# Fitting a nanobody to a bacterial monooxygenase

How does a binder grip a surface that mixes oily side chains, charges and exposed backbone? This site on a bacterial antibiotic biosynthesis monooxygenase spans helix, loop and strand. Its nonpolar groups call for close packing, while any polar group that is covered needs a partner to replace water.

Target sequence: MTVITAVLEAHPGREAELETELRKLVAQVAQEPGALEYTLHRAPDHASRFYFYERYRDQAAVDAHWATPYFKHFLDCVPELCATPPVVKFYESLSAIHEHRRA

Starting nanobody: QVQLVESGGGLVQAGGSLRLSCAASGFTSRIYAVHWYRQAPGKEREWVAAIFIKIDFKHYADSVKGRFTISRDNAKNTVYLQMNSLKPEDTAVYYCNVEAVDDYGISGEYWGQGTQVTVSS

Predicted starting complex, target first:
Amino acid sequence: MTVITAVLEAHPGREAELETELRKLVAQVAQEPGALEYTLHRAPDHASRFYFYERYRDQAAVDAHWATPYFKHFLDCVPELCATPPVVKFYESLSAIHEHRRA
Amino acid sequence: QVQLVESGGGLVQAGGSLRLSCAASGFTSRIYAVHWYRQAPGKEREWVAAIFIKIDFKHYADSVKGRFTISRDNAKNTVYLQMNSLKPEDTAVYYCNVEAVDDYGISGEYWGQGTQVTVSS
Repeated sequence: MTVITAVLEAHPGREAELETELRKLVAQVAQEPGALEYTLHRAPDHASRFYFYERYRDQAAVDAHWATPYFKHFLDCVPELCATPPVVKFYESLSAIHEHRRA
Repeated sequence: QVQLVESGGGLVQAGGSLRLSCAASGFTSRIYAVHWYRQAPGKEREWVAAIFIKIDFKHYADSVKGRFTISRDNAKNTVYLQMNSLKPEDTAVYYCNVEAVDDYGISGEYWGQGTQVTVSS
């Protein structure tokens, strides 16, 4: 299992346009069988900052995601929409809960 | 042992060109991104350019866009920064920064010693 985090910083004035593209990307990733979680967040105190938490079955699933036409299209938009490159980190999952957990 | 060696800095007149190199050795981890940063005297370190290896993605700071080009030579495990149309405000120490991930999936960040670029009028 592969965990990836990504932070994106919009250029001033491009925040709404970046969010639109990020939401489109999420919708497309939903169809990938190897993408187990793909959650988009926005920093509440920093309107230009977006954060992804991504979880994939394995490296092959990550490679498949990176090879998609819609991901490549998104990458082509990044230099125009983002002030700096995405900050990308890799993690190993240690522990988690599941949604709908009841006391 | 892991080493990053920057080279190619020097003194050049405004309007000139230099090519910086960042040679990586001793890495057992997978390199996924290489950045160039610079720091002028009395200023904070600033990001200049990035290349993401697997996805072939490149990104540049606005101040250098159109003048600088980042590239990679897979055969030599080396990343380059071609700097054209240099200006006095490009004078700085330039640092290579490498992000890599090990076999356990843990990310690491590595810095070179820096190379001086001086652009005179």

Nothing here is measured; all structures and effects on binding are computed. Numbering is sequential along each chain, not by an antibody scheme. Each step makes one binder mutation in the reference, the best design so far.

## Y to R at position 104

Q: Binder Y104, in CDR3, only grazes target E92. With arginine, is binding increased, decreased or unchanged?

A: Increased, by prediction, and R104 enters the reference. It too only grazes E92. Long-range charge attraction may help, but the contacts do not explain the gain.

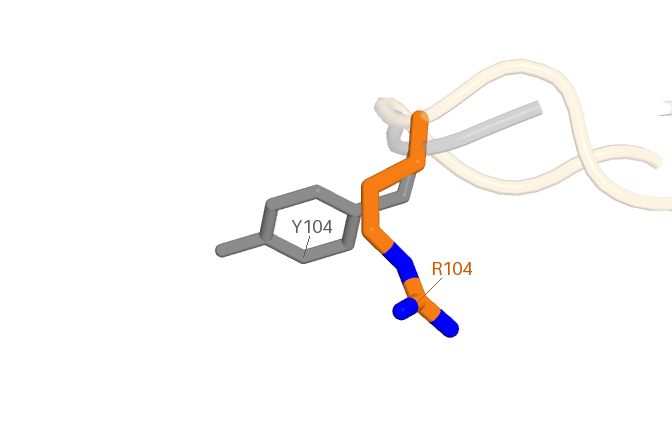
Y to R at position 104, old side chain gray and new orange; target residues, blue in other close-ups, are too distant to appear. The close-ups each come from a single predicted structure, whose polar contacts are dashed; a bond that most other predictions lack is treated as absent in the text.

## H to W at position 59

Q: Binder H59, in CDR2, lies against target V78, P79, C82, T84 and P85 and hydrogen-bonds to the C82 backbone. Is tryptophan worth pursuing?

A: No, it is predicted to bind far worse. It keeps those neighbors and adds target P86, but loses the hydrogen bond. Binder H35 gains target P85, while binder F52 and F57 lose P85 and V78 respectively, suggesting that the bulk also disturbs nearby packing.

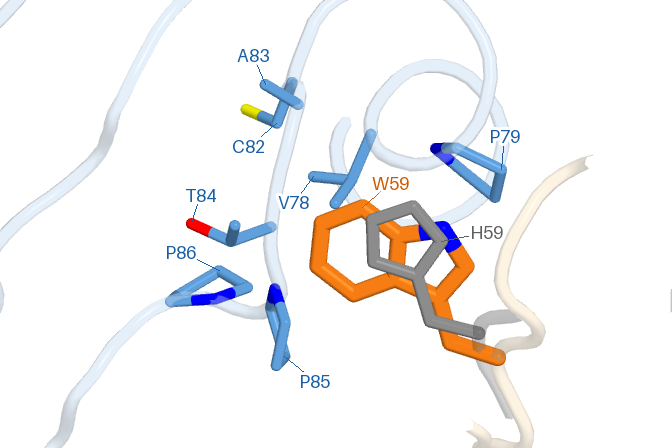
H to W at position 59, with target V78, P79 and C82 through P86.

## H to G at position 35

Q: Binder H35, in CDR1, brushes target P85. Is glycine an upgrade or a downgrade?

A: Neither; a sideways move in predicted binding, so H35 stays. Glycine makes no lasting target contact, and the histidine apparently contributes little.

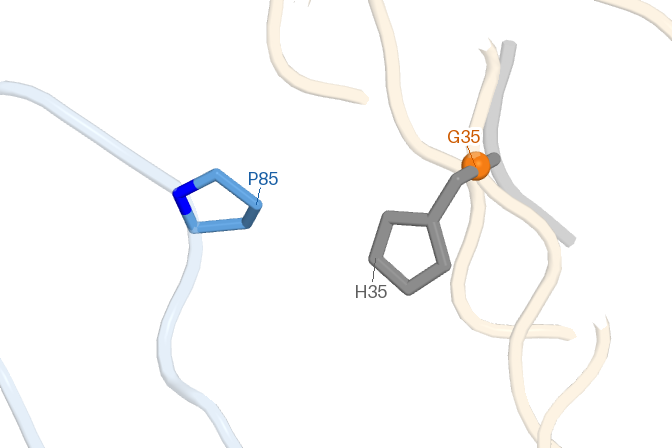
H to G at position 35, beside target P85.

## I to L at position 55

Q: Binder I55, in CDR2, rests on the target's helical residues W66, F71 and L75. Briefly: leucine and binding?

A: No appreciable effect is predicted, and the reference stands. Leucine reaches the same three residues, so the patch seems indifferent between these isomers.

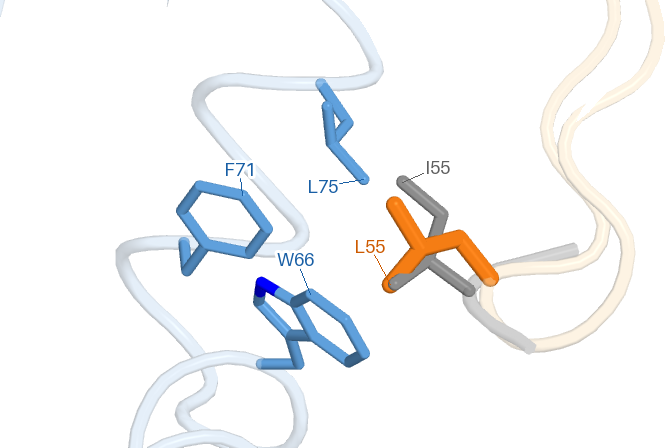
I to L at position 55, with target W66, F71 and L75.

## Y to F at position 32

Q: Binder Y32, in CDR1, sits against target V88 and F90 and hydrogen-bonds to the V88 backbone. How is binding affected by phenylalanine?

A: It isn't, really, in the model, so Y32 remains. Phenylalanine gives up the bond, keeps both packing partners and adds target W66. Either the hydroxyl matters little or the new contact compensates.

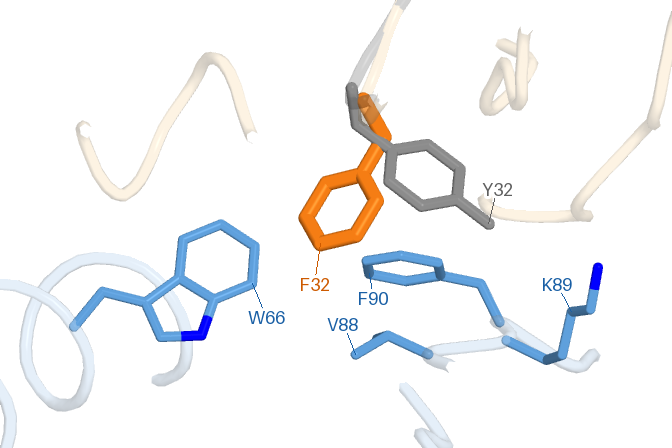
Y to F at position 32, with target W66, V88, K89 and F90.

## I to V at position 106

Q: Binder I106, in CDR3, leans on target E92. Does valine raise, lower or preserve binding?

A: It raises predicted binding, and V106 joins R104 in the reference. Valine still meets E92, and binder F57 gains target P86. A smaller side chain may settle more easily here.

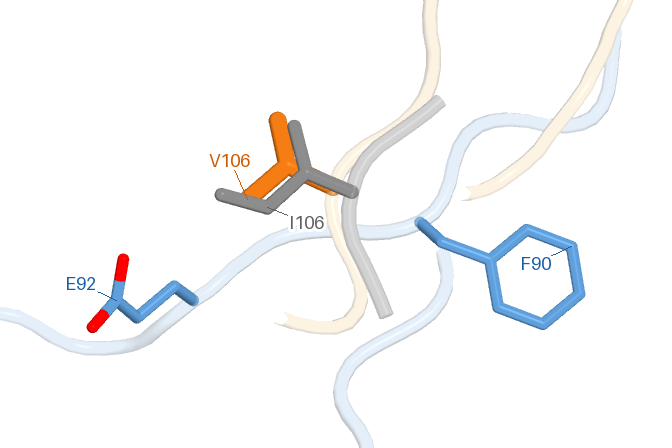
I to V at position 106, near target F90 and E92.

## K to T at position 54

Q: Binder K54, in CDR2, forms a salt bridge with target D63 and contacts W66. Does threonine leave binding increased, decreased or unchanged?

A: About unchanged, as computed, and K54 is kept. Threonine loses the bridge and only skims W66. The ion pair may be worth little, as is common where water competes.

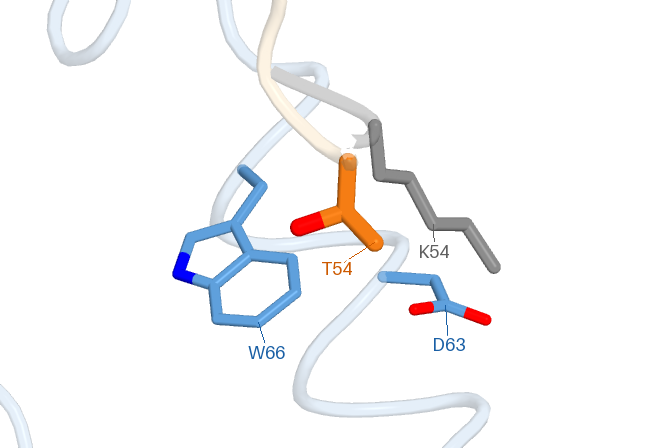
K to T at position 54, with target D63 and W66.

## Y to P at position 32

Q: Binder Y32 covers target V88 and F90 and bonds to the V88 backbone. Is proline worth pursuing?

A: No, predicted binding is far worse. Proline loses V88 and scarcely reaches F90, and binder V106 leaves target E92. Removing the aromatic ring probably does much of the damage, and proline may also distort CDR1.

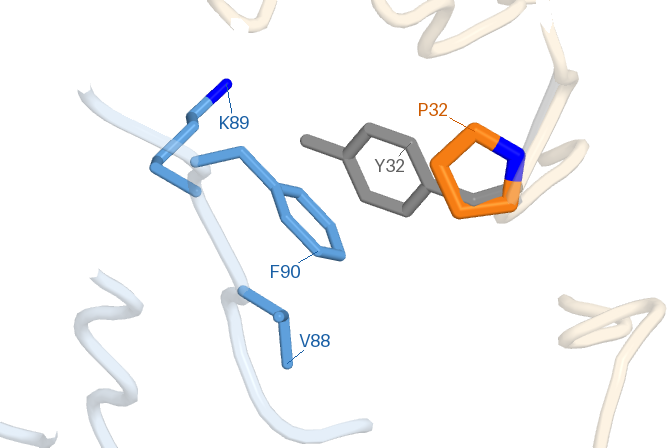
Y to P at position 32, facing target V88, K89 and F90.

## G to A at position 105

Q: Binder G105, in CDR3, shares a backbone-to-backbone hydrogen bond with target Y91. Is alanine an upgrade or a downgrade?

A: A predicted downgrade, so glycine stays. The bond survives, but binder V106 loses target E92 and binder F57 loses target P86. The loop may need a backbone shape that glycine adopts more easily.

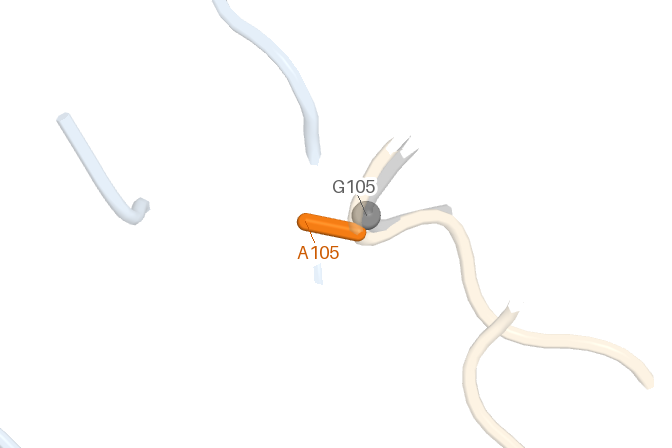
G to A at position 105, with no target residue near enough to draw.

## Y to K at position 32

Q: Binder Y32 still lays its ring on target V88 and F90. Briefly: lysine and binding?

A: It severely impairs modelled binding and is dropped. Lysine retains only F90. Binder H59 loses its bond to target C82, and binder F57 and V106 lose target P86 and E92 respectively. Alongside phenylalanine and proline, this points to a need for an aromatic ring.

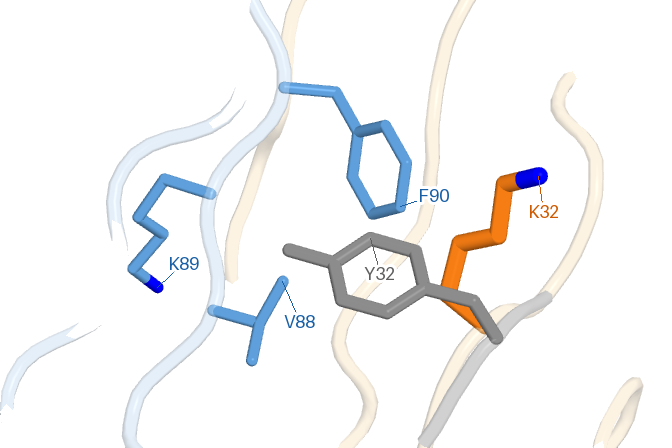
Y to K at position 32, with target V88, K89 and F90.

## I to T at position 55

Q: In the current reference, binder I55 contacts target W66 and L75. How is binding affected by threonine?

A: Positively, the model predicts, and T55 is carried forward. It keeps both contacts, and binder K54 now packs against target D63. Since leucine makes no difference, smaller size or added polarity may be what helps.

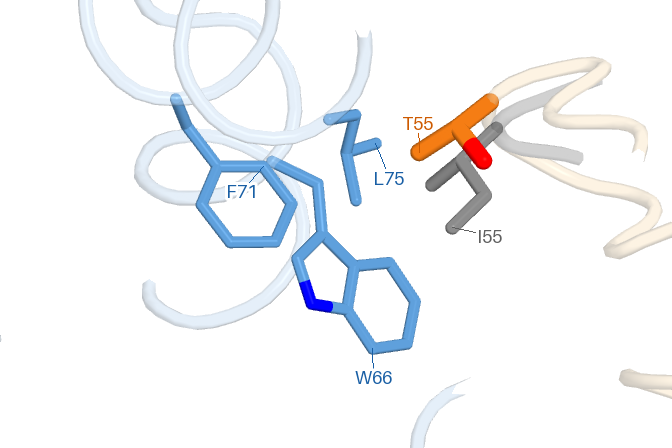
I to T at position 55, with target W66, F71 and L75.

## V to T at position 101

Q: Binder V101, in CDR3, rests against target F90. Does threonine raise, lower or preserve binding?

A: It preserves predicted binding, leaving the reference as it is. Threonine keeps F90, probably because it is shaped like valine. Binder F52 gains target P85, while binder G105 loses its bond to target Y91.

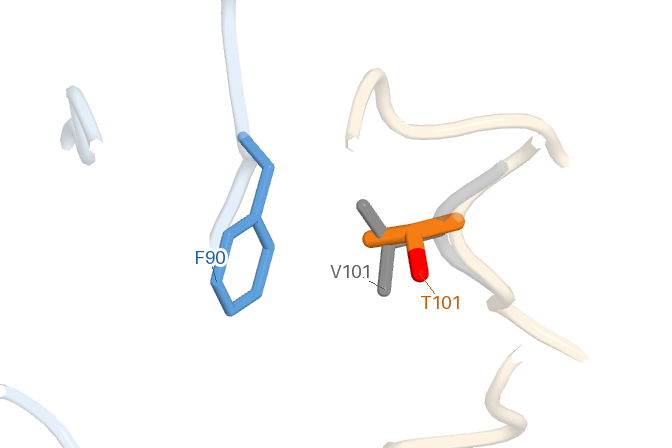
V to T at position 101, beside target F90.

## F to P at position 52

Q: Binder F52, in CDR2, presses on target V88. With proline, is binding increased, decreased or unchanged?

A: Greatly decreased, by prediction, so F52 stays. The model cannot place this variant reliably, leaving no contacts to interpret. Loss of the aromatic ring and a constrained backbone are both plausible causes.

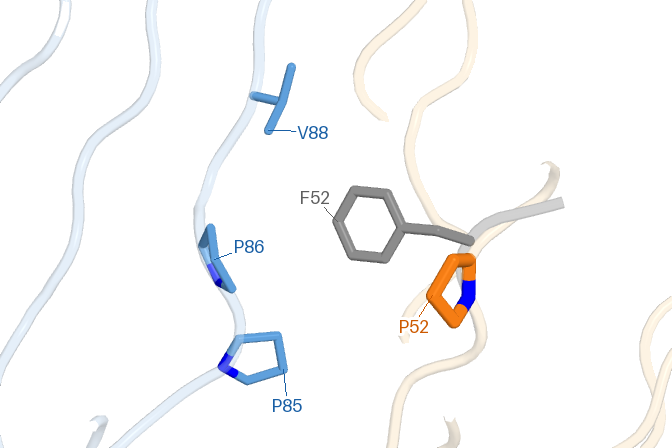
F to P at position 52, with target P85, P86 and V88.

## V to Y at position 106

Q: Binder V106 sits against target E92. Is tyrosine worth pursuing?

A: No, it is expected to bind far worse. Tyrosine finds no stable partner, and binder G105 loses its bond to target Y91, although binder F52 gains target P85. With valine ahead of both isoleucine and tyrosine, this position appears to favor compactness.

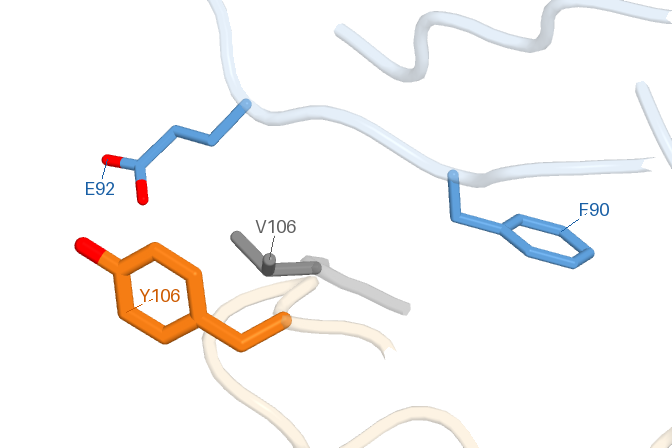
V to Y at position 106, near target F90 and E92.

## F to L at position 52

Q: The ring of binder F52 meets target V88. Is leucine an upgrade or a downgrade?

A: A steep downgrade in predicted binding, and it is not kept. Leucine holds no consistent target contact. Being hydrophobic seems insufficient without the ring's reach and flat face.

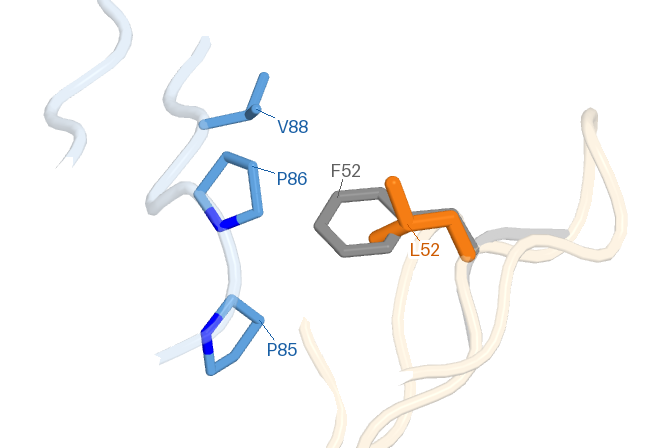
F to L at position 52, facing target P85, P86 and V88.

## V to L at position 101

Q: Binder V101 touches target F90. Briefly: leucine and binding?

A: Essentially no computed effect, so valine remains. Leucine also touches F90, suggesting a tolerant position. As with threonine, the bond from binder G105 to target Y91 disappears without evident cost.

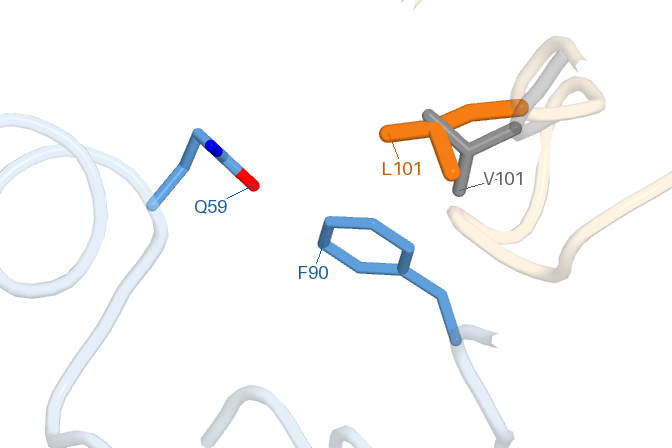
V to L at position 101, with target Q59 and F90.

## F to V at position 52

Q: Binder F52 has target V88 as its packing partner. How is binding affected by valine?

A: Very negatively, in the model, and the reference holds. Valine makes no sustained target contact. Binder Y32 gains target W66 but loses its bond to V88, and binder K54 loses target D63. All three replacements suggest that the phenyl ring supports this part of the interface.

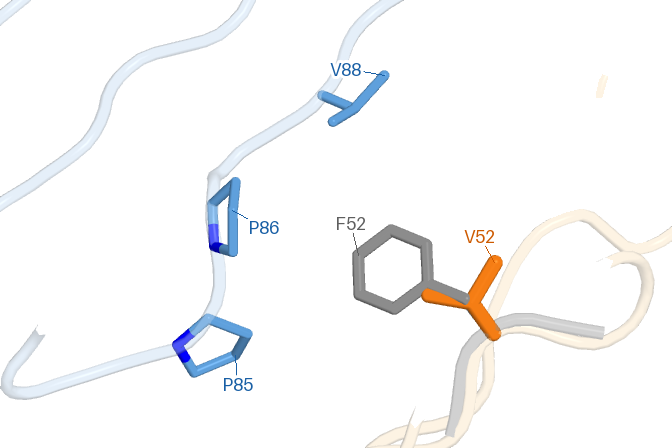
F to V at position 52, with target P85, P86 and V88.

## E to D at position 99

Q: Binder E99, in CDR3, forms a salt bridge with target K89. Does aspartate raise, lower or preserve binding?

A: It lowers predicted binding, so E99 stays. The bridge persists, binder F52 gains target P85 and P86, and binder G105 loses its bond to target Y91. That loss is tolerated with the mutations at position 101, so the cost may instead lie in reaching K89 with a shorter side chain.

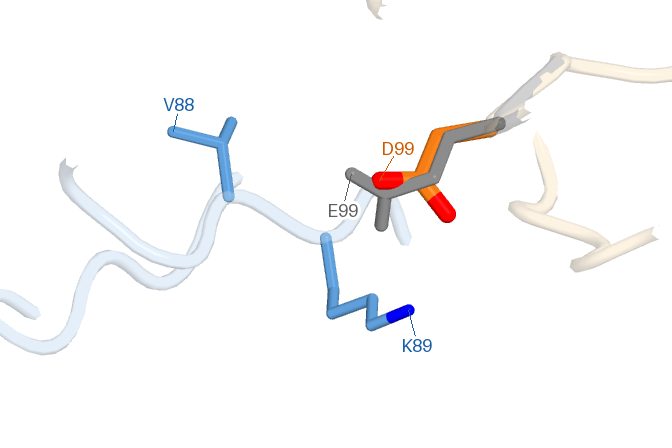
E to D at position 99, beside target V88 and K89.

## S to N at position 107

Q: Binder S107, in CDR3, contacts target K89 and hydrogen-bonds to the F90 backbone through both its own backbone and its side chain. With asparagine, is binding increased, decreased or unchanged?

A: Decreased, as modelled, and serine is retained. Asparagine lies against K89 and F90 and keeps a side-chain bond, but loses the backbone pairing. Binder G105 and V106 also lose their links to target Y91 and E92, while binder F52 gains target P85 and P86. The larger group probably pushes CDR3 out of alignment with the strand.

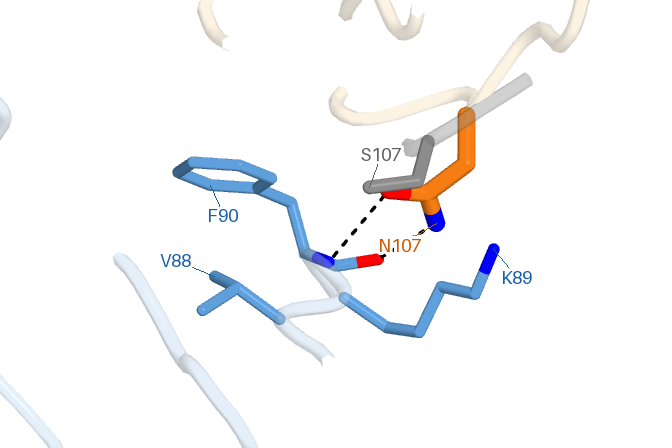
S to N at position 107, with target V88, K89 and F90.

## The resulting design and what the target wants

The best design carries Y to R at position 104, I to V at position 106 and I to T at position 55. It is predicted to bind far better than the start, with a confidently modelled interface.

Final sequence: QVQLVESGGGLVQAGGSLRLSCAASGFTSRIYAVHWYRQAPGKEREWVAAIFIKTDFKHYADSVKGRFTISRDNAKNTVYLQMNSLKPEDTAVYYCNVEAVDDRGVSGEYWGQGTQVTVSS

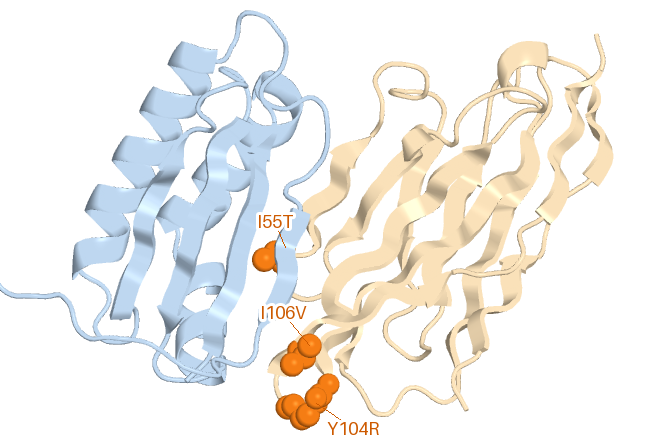
The final complex, target pale blue and binder pale orange, with side chains that differ from the start as orange spheres.

The predictions favor aromatic rings at binder positions 32 and 52, around target V88, and histidine at 59, bonded to the target's C82 backbone. Binder W47, A50 and F57 add packing, and R30 bonds to target Q59, but their preferences are untested.

Along target K89 to E92, they favor a close-fitting CDR3: glutamate at 99, glycine at 105, compact valine at 106 and serine at 107. Arginine is preferred to tyrosine at binder position 104, and threonine to isoleucine at 55, over the target's helical patch. Binder positions 35, 54 and 101 tolerate the mutations tried.

They weigh against removing either aromatic ring, shortening the acid at 99, or adding bulk at 59 and 105 through 107.